Engineer: The target is the MobA-like NTP transferase domain-containing protein from Candidatus Marsarchaeota group 2.

Target sequence: MDFGCLILAAGEGRRMGTQKLLLELDGKPILQHVVDTALAVGFREVVVVVGSQSERVISTVNFGSAKVVVNNEFTSGLSSSLKLGLKAFASKPDAYLVMLGDQPLIRPETVRKLLEEHAKTNPLMSIPTYHGRRGNPVVLSSRILGEIQTLSGDVGAKQLLERHPDGVKWIEVDDCGVTLDVDTPEDYKYILEEMKRGHRAP

Starting minibinder: MSYKEMNKEEFIEWLKELSKEEIEEILKENGIEIDKENGYLIVELKSGKTIYMYTEALPEGKYEDENLLSAVYLAVKTAIKHN

A model of the two together, with the target as the first chain:
């Protein structure tokens, strides 16, 4: 089963008052951690969608072999970036791992587990849980791409979950990084502390 | 004064005074490929990396659209900075 990786990094970060994806964590921008994880897993194709302050993001982050797509319509919400990112793949993978650019603590082995579990039963979606809490990244089957084109606003994959509750495979993982994003200064401080503690290392 | 020295606001205001043909000539002068059908301005860097600048205004031919003009600015600056 072939997987593509899509990283959504077009959000404005309004609650932070700055481009949060360029805040440093262990000497690297937050987005750089996410890109590095995707590349470490070894997808055939990685697509990164950037938007807000894209000039700074492009000049600061080393994207390696990933394809970079700038969404100049990023204020149209998360669904516009999801649609654009999925359209940008040159390959036609069977499923897509959708990562968020503000979740820097997700480990490569967690991603590999999600892909392995998805491939076993080929559900419409695979979603990780940590201590029963819903997380990211999510795996989306290519079979729902047509339905994705009907999405609008900021509720990307959540709308699909609500439409297809029986099509979701829930995968419990031992990685708190799947529930940790940087949305507020308090989130950033919390993630800094988790990194210093070794993130309870693999 | 060269457009290569303009900041974003100056560049966009200057682009508003140009025709579609003049804007396309600026893109071609900087090695930027135009994919009107798919809405991309395509910048190939010396490193071999390709950057895709998307706007819906490009297939619609709306060269006065602010998102298109912003995409043109970003594509040109990226090409100049990295080539």
């Amino acid at each position: 089963m072939d997987f593509g990786c899509l990283i959504l990094a077009a959000g404005e970060g309004r609650r932070m008052g700055t481009q949060k994806l360029l805040l440093e964590l262990d000497g690297k921008p937050i987005l750089q951690h996410v890109v590095d994880t995707a590349l470490a897993v070894g997808f055939r194709e990685v697509v990164v969608v950037v938007g807000s302050q894209s000039e700074r993001v492009i000049s600061t982050v080393n994207f390696g072999s990933a394809k970079v797509v700038v969404n100049n319509e990023f204020t149209s919400g998360l669904s516009s970036s999801l649609k654009l990112g999925l359209k940008a793949f040159a390959s036609k993978p069977d499923a897509y791992l959708v990562m968020l650019g503000d979740q820097p603590l997700i480990r490569p082995e967690t991603v590999r587990k999600l892909l392995e579990e998805h491939a076993k039963t080929n559900p419409l979606m695979s979603i990780p849980t940590y201590h029963g809490r819903r997380g990211n990244p999510v795996v989306l089957s290519s079979r729902i791409l047509g339905e994705i084109q009907t999405l609008s606003g900021d509720v990307g994959a959540k709308q699909l979950l609500e439409r297809h509750p029986d099509g979701v495979k829930w995968i419990e993982v031992d990685d708190c990084g799947v529930t940790l994003d940087v949305d507020t200064p308090e989130d950033y401080k919390y993630i800094l502390e988790e990194m210093k503690r070794g993130h309870r290392a693999p | 004064m060269s457009y290569k020295e303009m900041n974003k606001e100056e560049f966009i205001e200057w682009l508003k005074e140009l025709s579609k043909e003049e804007i396309e000539e600026i893109l071609k002068e900087n090695g930027i490929e135009i994919d009107k059908e798919n809405g991309y301005l395509i910048v190939e860097l010396k490193s071999g990396k390709t950057i895709y600048m998307y706007t819906e205004a490009l297939p619609e031919g709306k060269y006065e659209d602010e998102n298109l003009l912003s995409a043109v600015y970003l594509a040109v600056k990226t090409a100049i900075k990295h080539n």

All structures and binding effects discussed here are predicted rather than measured.

What does E5D/E22D do to the binder?

Analyst: Predicted binding is essentially unchanged, so the starting design remains the parent. Both mutations shorten an acidic side chain, at loop position 5 and helix position 22, and neither site has a steady target contact before or after.

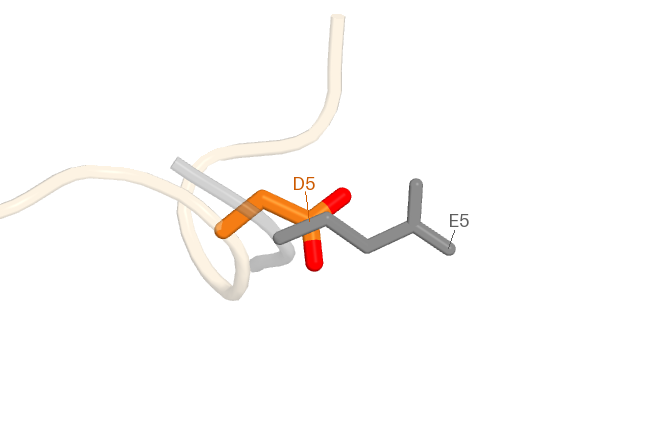
Binder mutation E5D, with no target residue close enough to draw; close-ups show old side chains in gray, new ones in orange and target residues in blue. Here and below, any dashes link polar atoms that lie close in one sampled model; some don't hold up in repeat predictions, and the text doesn't count them.

Engineer: What about Y40W/Y54E?

Analyst: The mutant is predicted to bind more weakly. Both parent tyrosines rest against target L84, and Y54, in the binder's third strand, makes backbone hydrogen bonds to target V70 and N72. The mutant cannot be placed reliably. A charge beside leucine or extra bulk at 40 could be responsible.

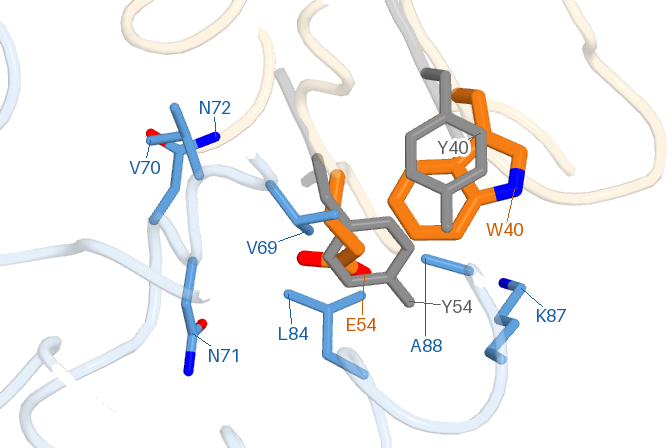
Y40W/Y54E with target V69, V70, N71, N72, L84, K87 and A88.

Engineer: And I51G/Y73I?

Analyst: Predicted affinity decreases sharply, and no dependable complex emerges. Binder I51, also in the third strand, sits against target I58 and V68, while binder Y73, in the third helix, only grazes target E55. Glycine removes a hydrophobic side chain and favors strands poorly, making it the likelier culprit, though the mutations are not separated.

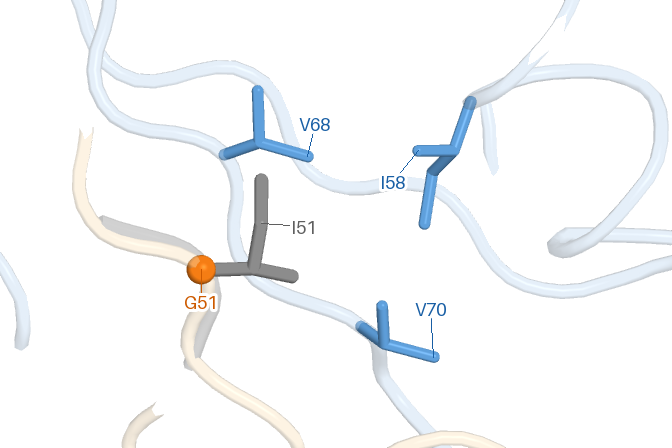
I51G, overlaid on the parent's pose, with target I58, V68 and V70.

Engineer: How does M53Y/T55F fare?

Analyst: Predicted binding is weaker. On the parent's third strand, M53 contacts target V70 and T55 hydrogen-bonds to target E73. Phenylalanine's side chain cannot make that bond and may be too large, but the mutant's placement is uncertain.

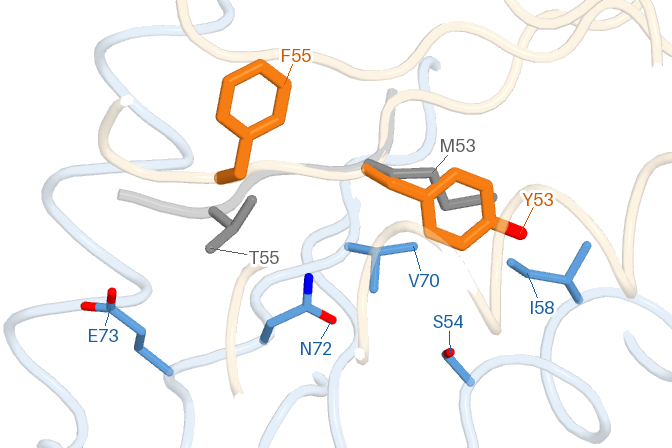
M53Y/T55F with target S54, I58, V70, N72 and E73.

Engineer: What happens with I51V/N67D?

Analyst: Predicted affinity is lower, with no clear binding geometry. Valine offers one carbon less to target I58 and V68. Binder N67, in the third helix, hydrogen-bonds to target E73, which aspartate would probably repel. Either change could hurt.

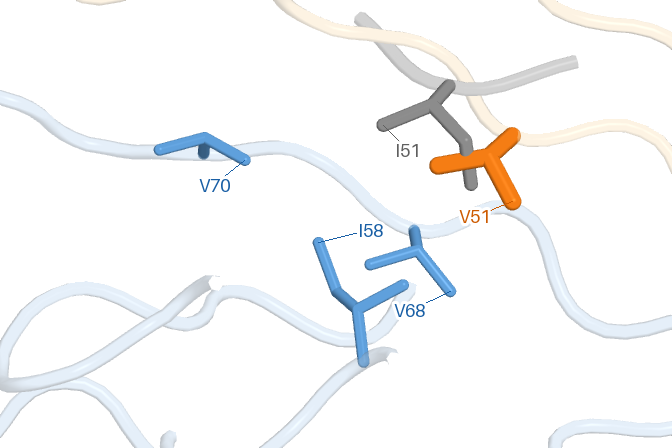
I51V with target I58, V68 and V70.

Engineer: And I51V/N67A?

Analyst: This too is predicted to bind more weakly, again without a reliable arrangement. Alanine is uncharged, so repulsion from target E73 cannot explain both results. Both mutants trim binder I51 and remove the N67 amide, and either loss may matter.

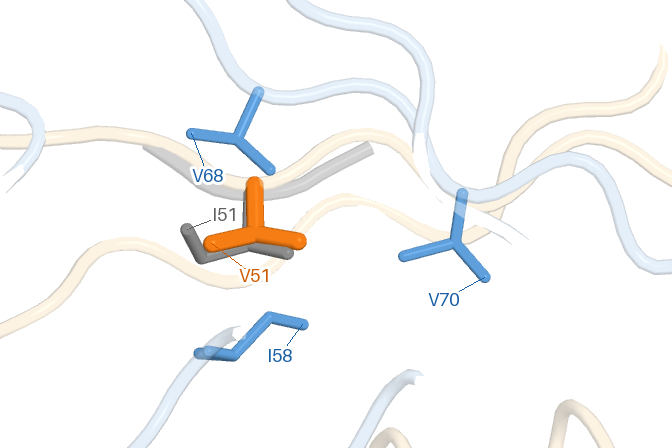
I51V, superimposed on the parent's pose, with target I58, V68 and V70.

Engineer: What does E56F/L74F do?

Analyst: Predicted binding is much weaker. The binder's loop residue E56 only brushes target E73, whereas its helical L74 lies against target E55 and V70. A rigid ring may not fit where leucine does, although the complex is too uncertain to assign blame.

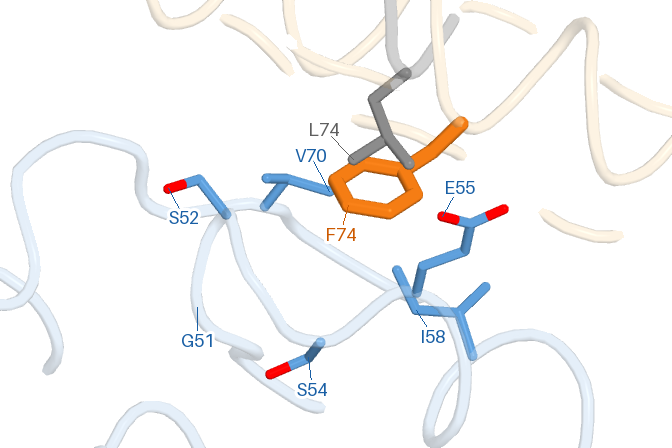
L74F with target G51, S52, S54, E55, I58 and V70.

Engineer: How about M53Y/T55S?

Analyst: Predicted affinity increases, and this mutant becomes the parent. Binder Y53 keeps methionine's contact with target V70, while S55 only skims target E73. Binder D65 is no longer close to E73, which may relieve repulsion. Since M53Y/T55F differs only at 55, serine is favored over phenylalanine there, but tyrosine's own contribution is unknown.

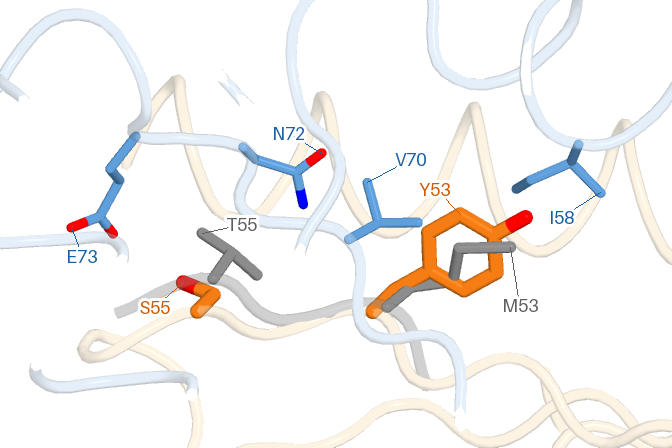
M53Y/T55S with target I58, V70, N72 and E73.

Engineer: What does K62Y/N67D do on that parent?

Analyst: Predicted affinity decreases. Binder loop position 62 has no steady target contact either way. D67 lies against target E73 as asparagine does, but brings two negative charges together, a plausible penalty. A contact between binder K77 and target E55 also disappears.

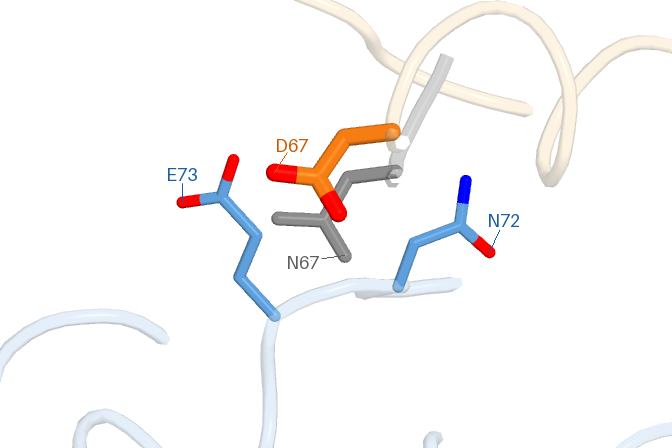
N67D with target N72 and E73.

Engineer: And K62Y/V72I?

Analyst: Predicted binding is about the same, so the parent stays. Neither binder position engages the target, before or after. K62Y appears tolerated, which points toward N67D as the problem in the previous mutant.

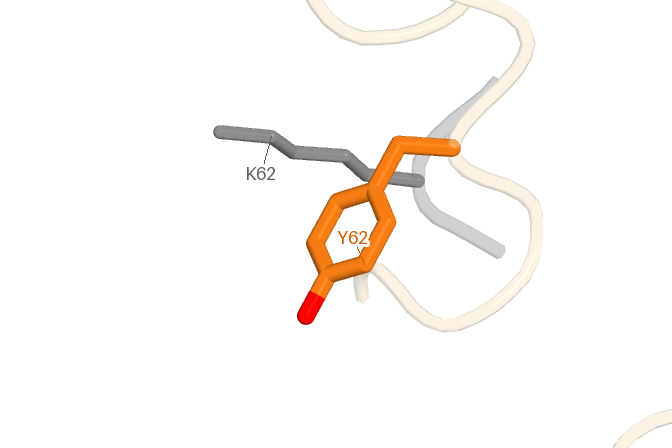
K62Y, with no target residue near enough to show.

Engineer: What about N38Y/N67H?

Analyst: The mutant is predicted to bind far more weakly. Binder loop position 38 loses a glancing contact with target K87, while H67 still rests on target E73. These modest contact changes do not explain so large a drop.

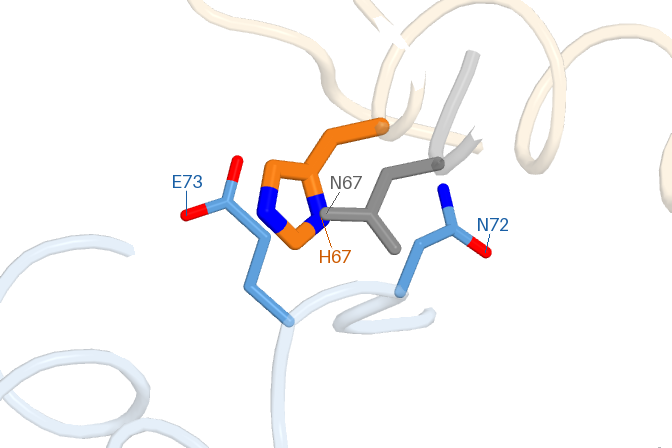
N67H with target N72 and E73.

Engineer: How does Y40F/Y52V fare?

Analyst: It is predicted to bind more tightly, and both mutations carry forward. Binder Y40, in the second strand, only brushes target V69, L84, K87 and A88; F40, lacking the hydroxyl, settles against the latter three. Binder V52 retains tyrosine's contacts with target K67 and V69 and its backbone hydrogen bonds to V68 and V70.

Elsewhere, binder N38 now presses on target K87, and binder T50 gains contact with target K67 and a backbone bond to V68. Compact, strand-favoring valine and a less polar ring may together allow closer seating.

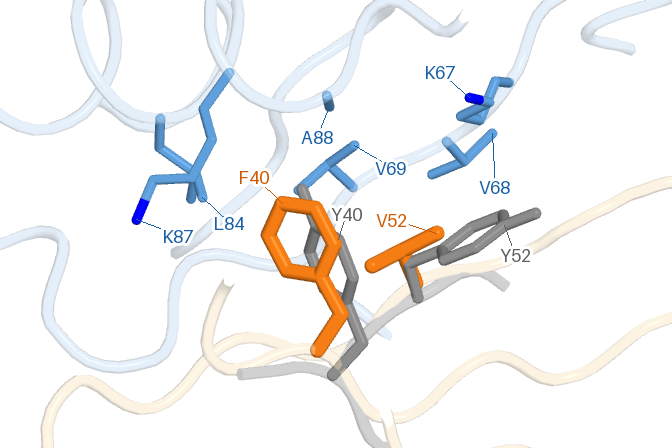
Y40F/Y52V with target K67, V68, V69, L84, K87 and A88.

Engineer: What happens with A79V/H82Y?

Analyst: Predicted affinity is higher, making this the new parent. Both sites lie in the binder's third helix. Position 79 makes no steady target contact with either residue, while Y82, unlike histidine, lightly touches target I58 and S59. That may extend the interface, but it is a thin explanation, and neither mutation is isolated.

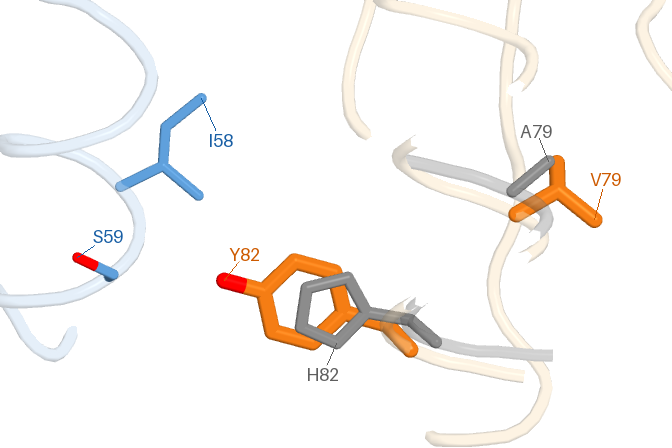
A79V/H82Y with target I58 and S59.

Engineer: And T50F/Y54M?

Analyst: Predicted binding is far weaker, with no trustworthy placement. Binder T50 and Y54 flank the paired strand segment, bonding to the backbone of target V68 and V70 and touching K67 and L84, respectively. Adding a ring at 50 or removing one at 54 may disturb that pairing.

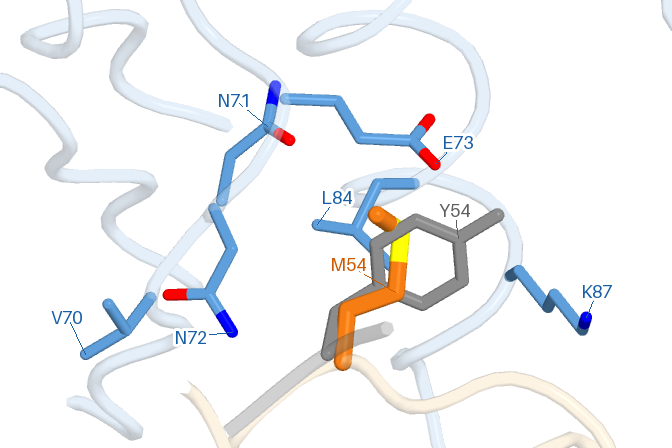
Y54M with target V70, N71, N72, E73, L84 and K87.

Engineer: What does V52Y/S70N do?

Analyst: Predicted affinity decreases. The restored binder Y52 keeps valine's contacts and also reaches target A88, but binder T50 loses its packing against target K67. Binder position 70 just grazes target N72 with either side chain. Tyrosine's bulk may shift the strand, though S70N could contribute.

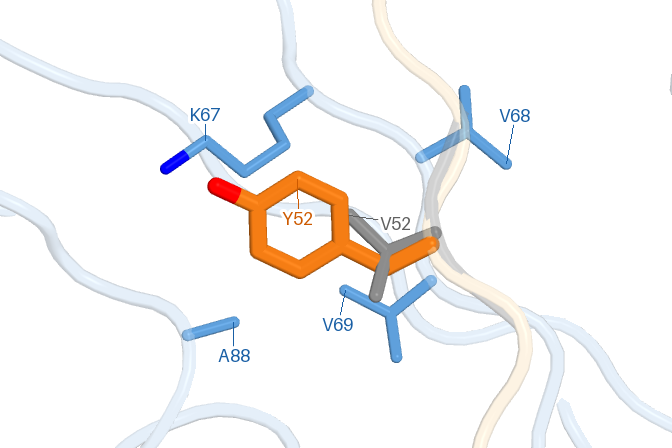
V52Y with target K67, V68, V69 and A88.

Engineer: How about F40W/T50W?

Analyst: Predicted affinity is much lower, and the binding geometry is unresolved. Binder F40 fits against target L84, K87 and A88, and T50 against target K67. Tryptophan may overfill either site. Both mutants containing W40 lose ground, but each carries another mutation.

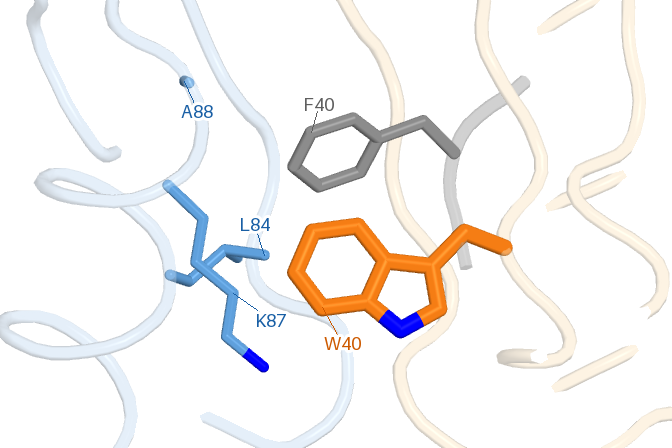
F40W with target L84, K87 and A88.

Engineer: Which design is best overall?

Analyst: The one combining Y40F/Y52V/M53Y/T55S/A79V/H82Y. Its predicted binding is far stronger than the starting design's, and its interface is modelled with confidence.

Final sequence: MSYKEMNKEEFIEWLKELSKEEIEEILKENGIEIDKENGFLIVELKSGKTIVYYSEALPEGKYEDENLLSAVYLAVKTVIKYN

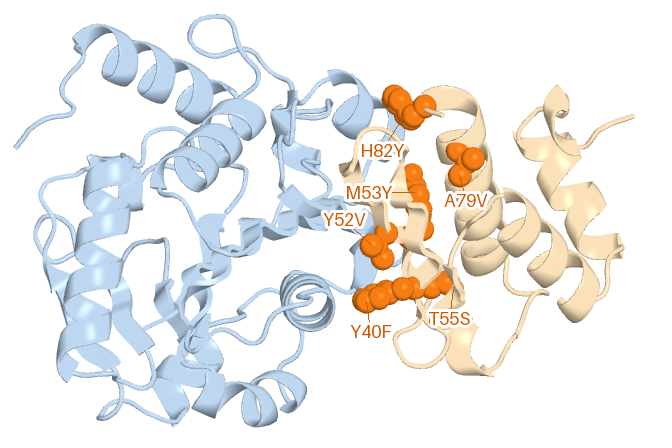
The final complex, with the target pale blue, the binder pale orange and side chains that differ from the start as orange spheres.

Engineer: What does this target want from a binder?

Analyst: The predictions favor a binder strand, positions 50 to 54, whose backbone pairs with target V68 and V70. Along it, they favor compact T50 and V52 against target K67, with V52 also on V69, hydrophobic I51 against target I58, and tyrosines at 53 and 54 against target V70 and L84. Binder F40 covers the target helix at L84, K87 and A88, N38 adds a hydrogen bond to K87, and L74 meets target E55. Near target E73, small, neutral, polar side chains such as S55 and N67 are preferred, although the binder's acidic E56 remains close by.

The predictions disfavor aspartate at 67 and phenylalanine at 55. More tentatively, because the mutations come in pairs, they argue against shrinking I51, replacing Y54, tryptophan at 40, and aromatic rings at 50, 52 or 74.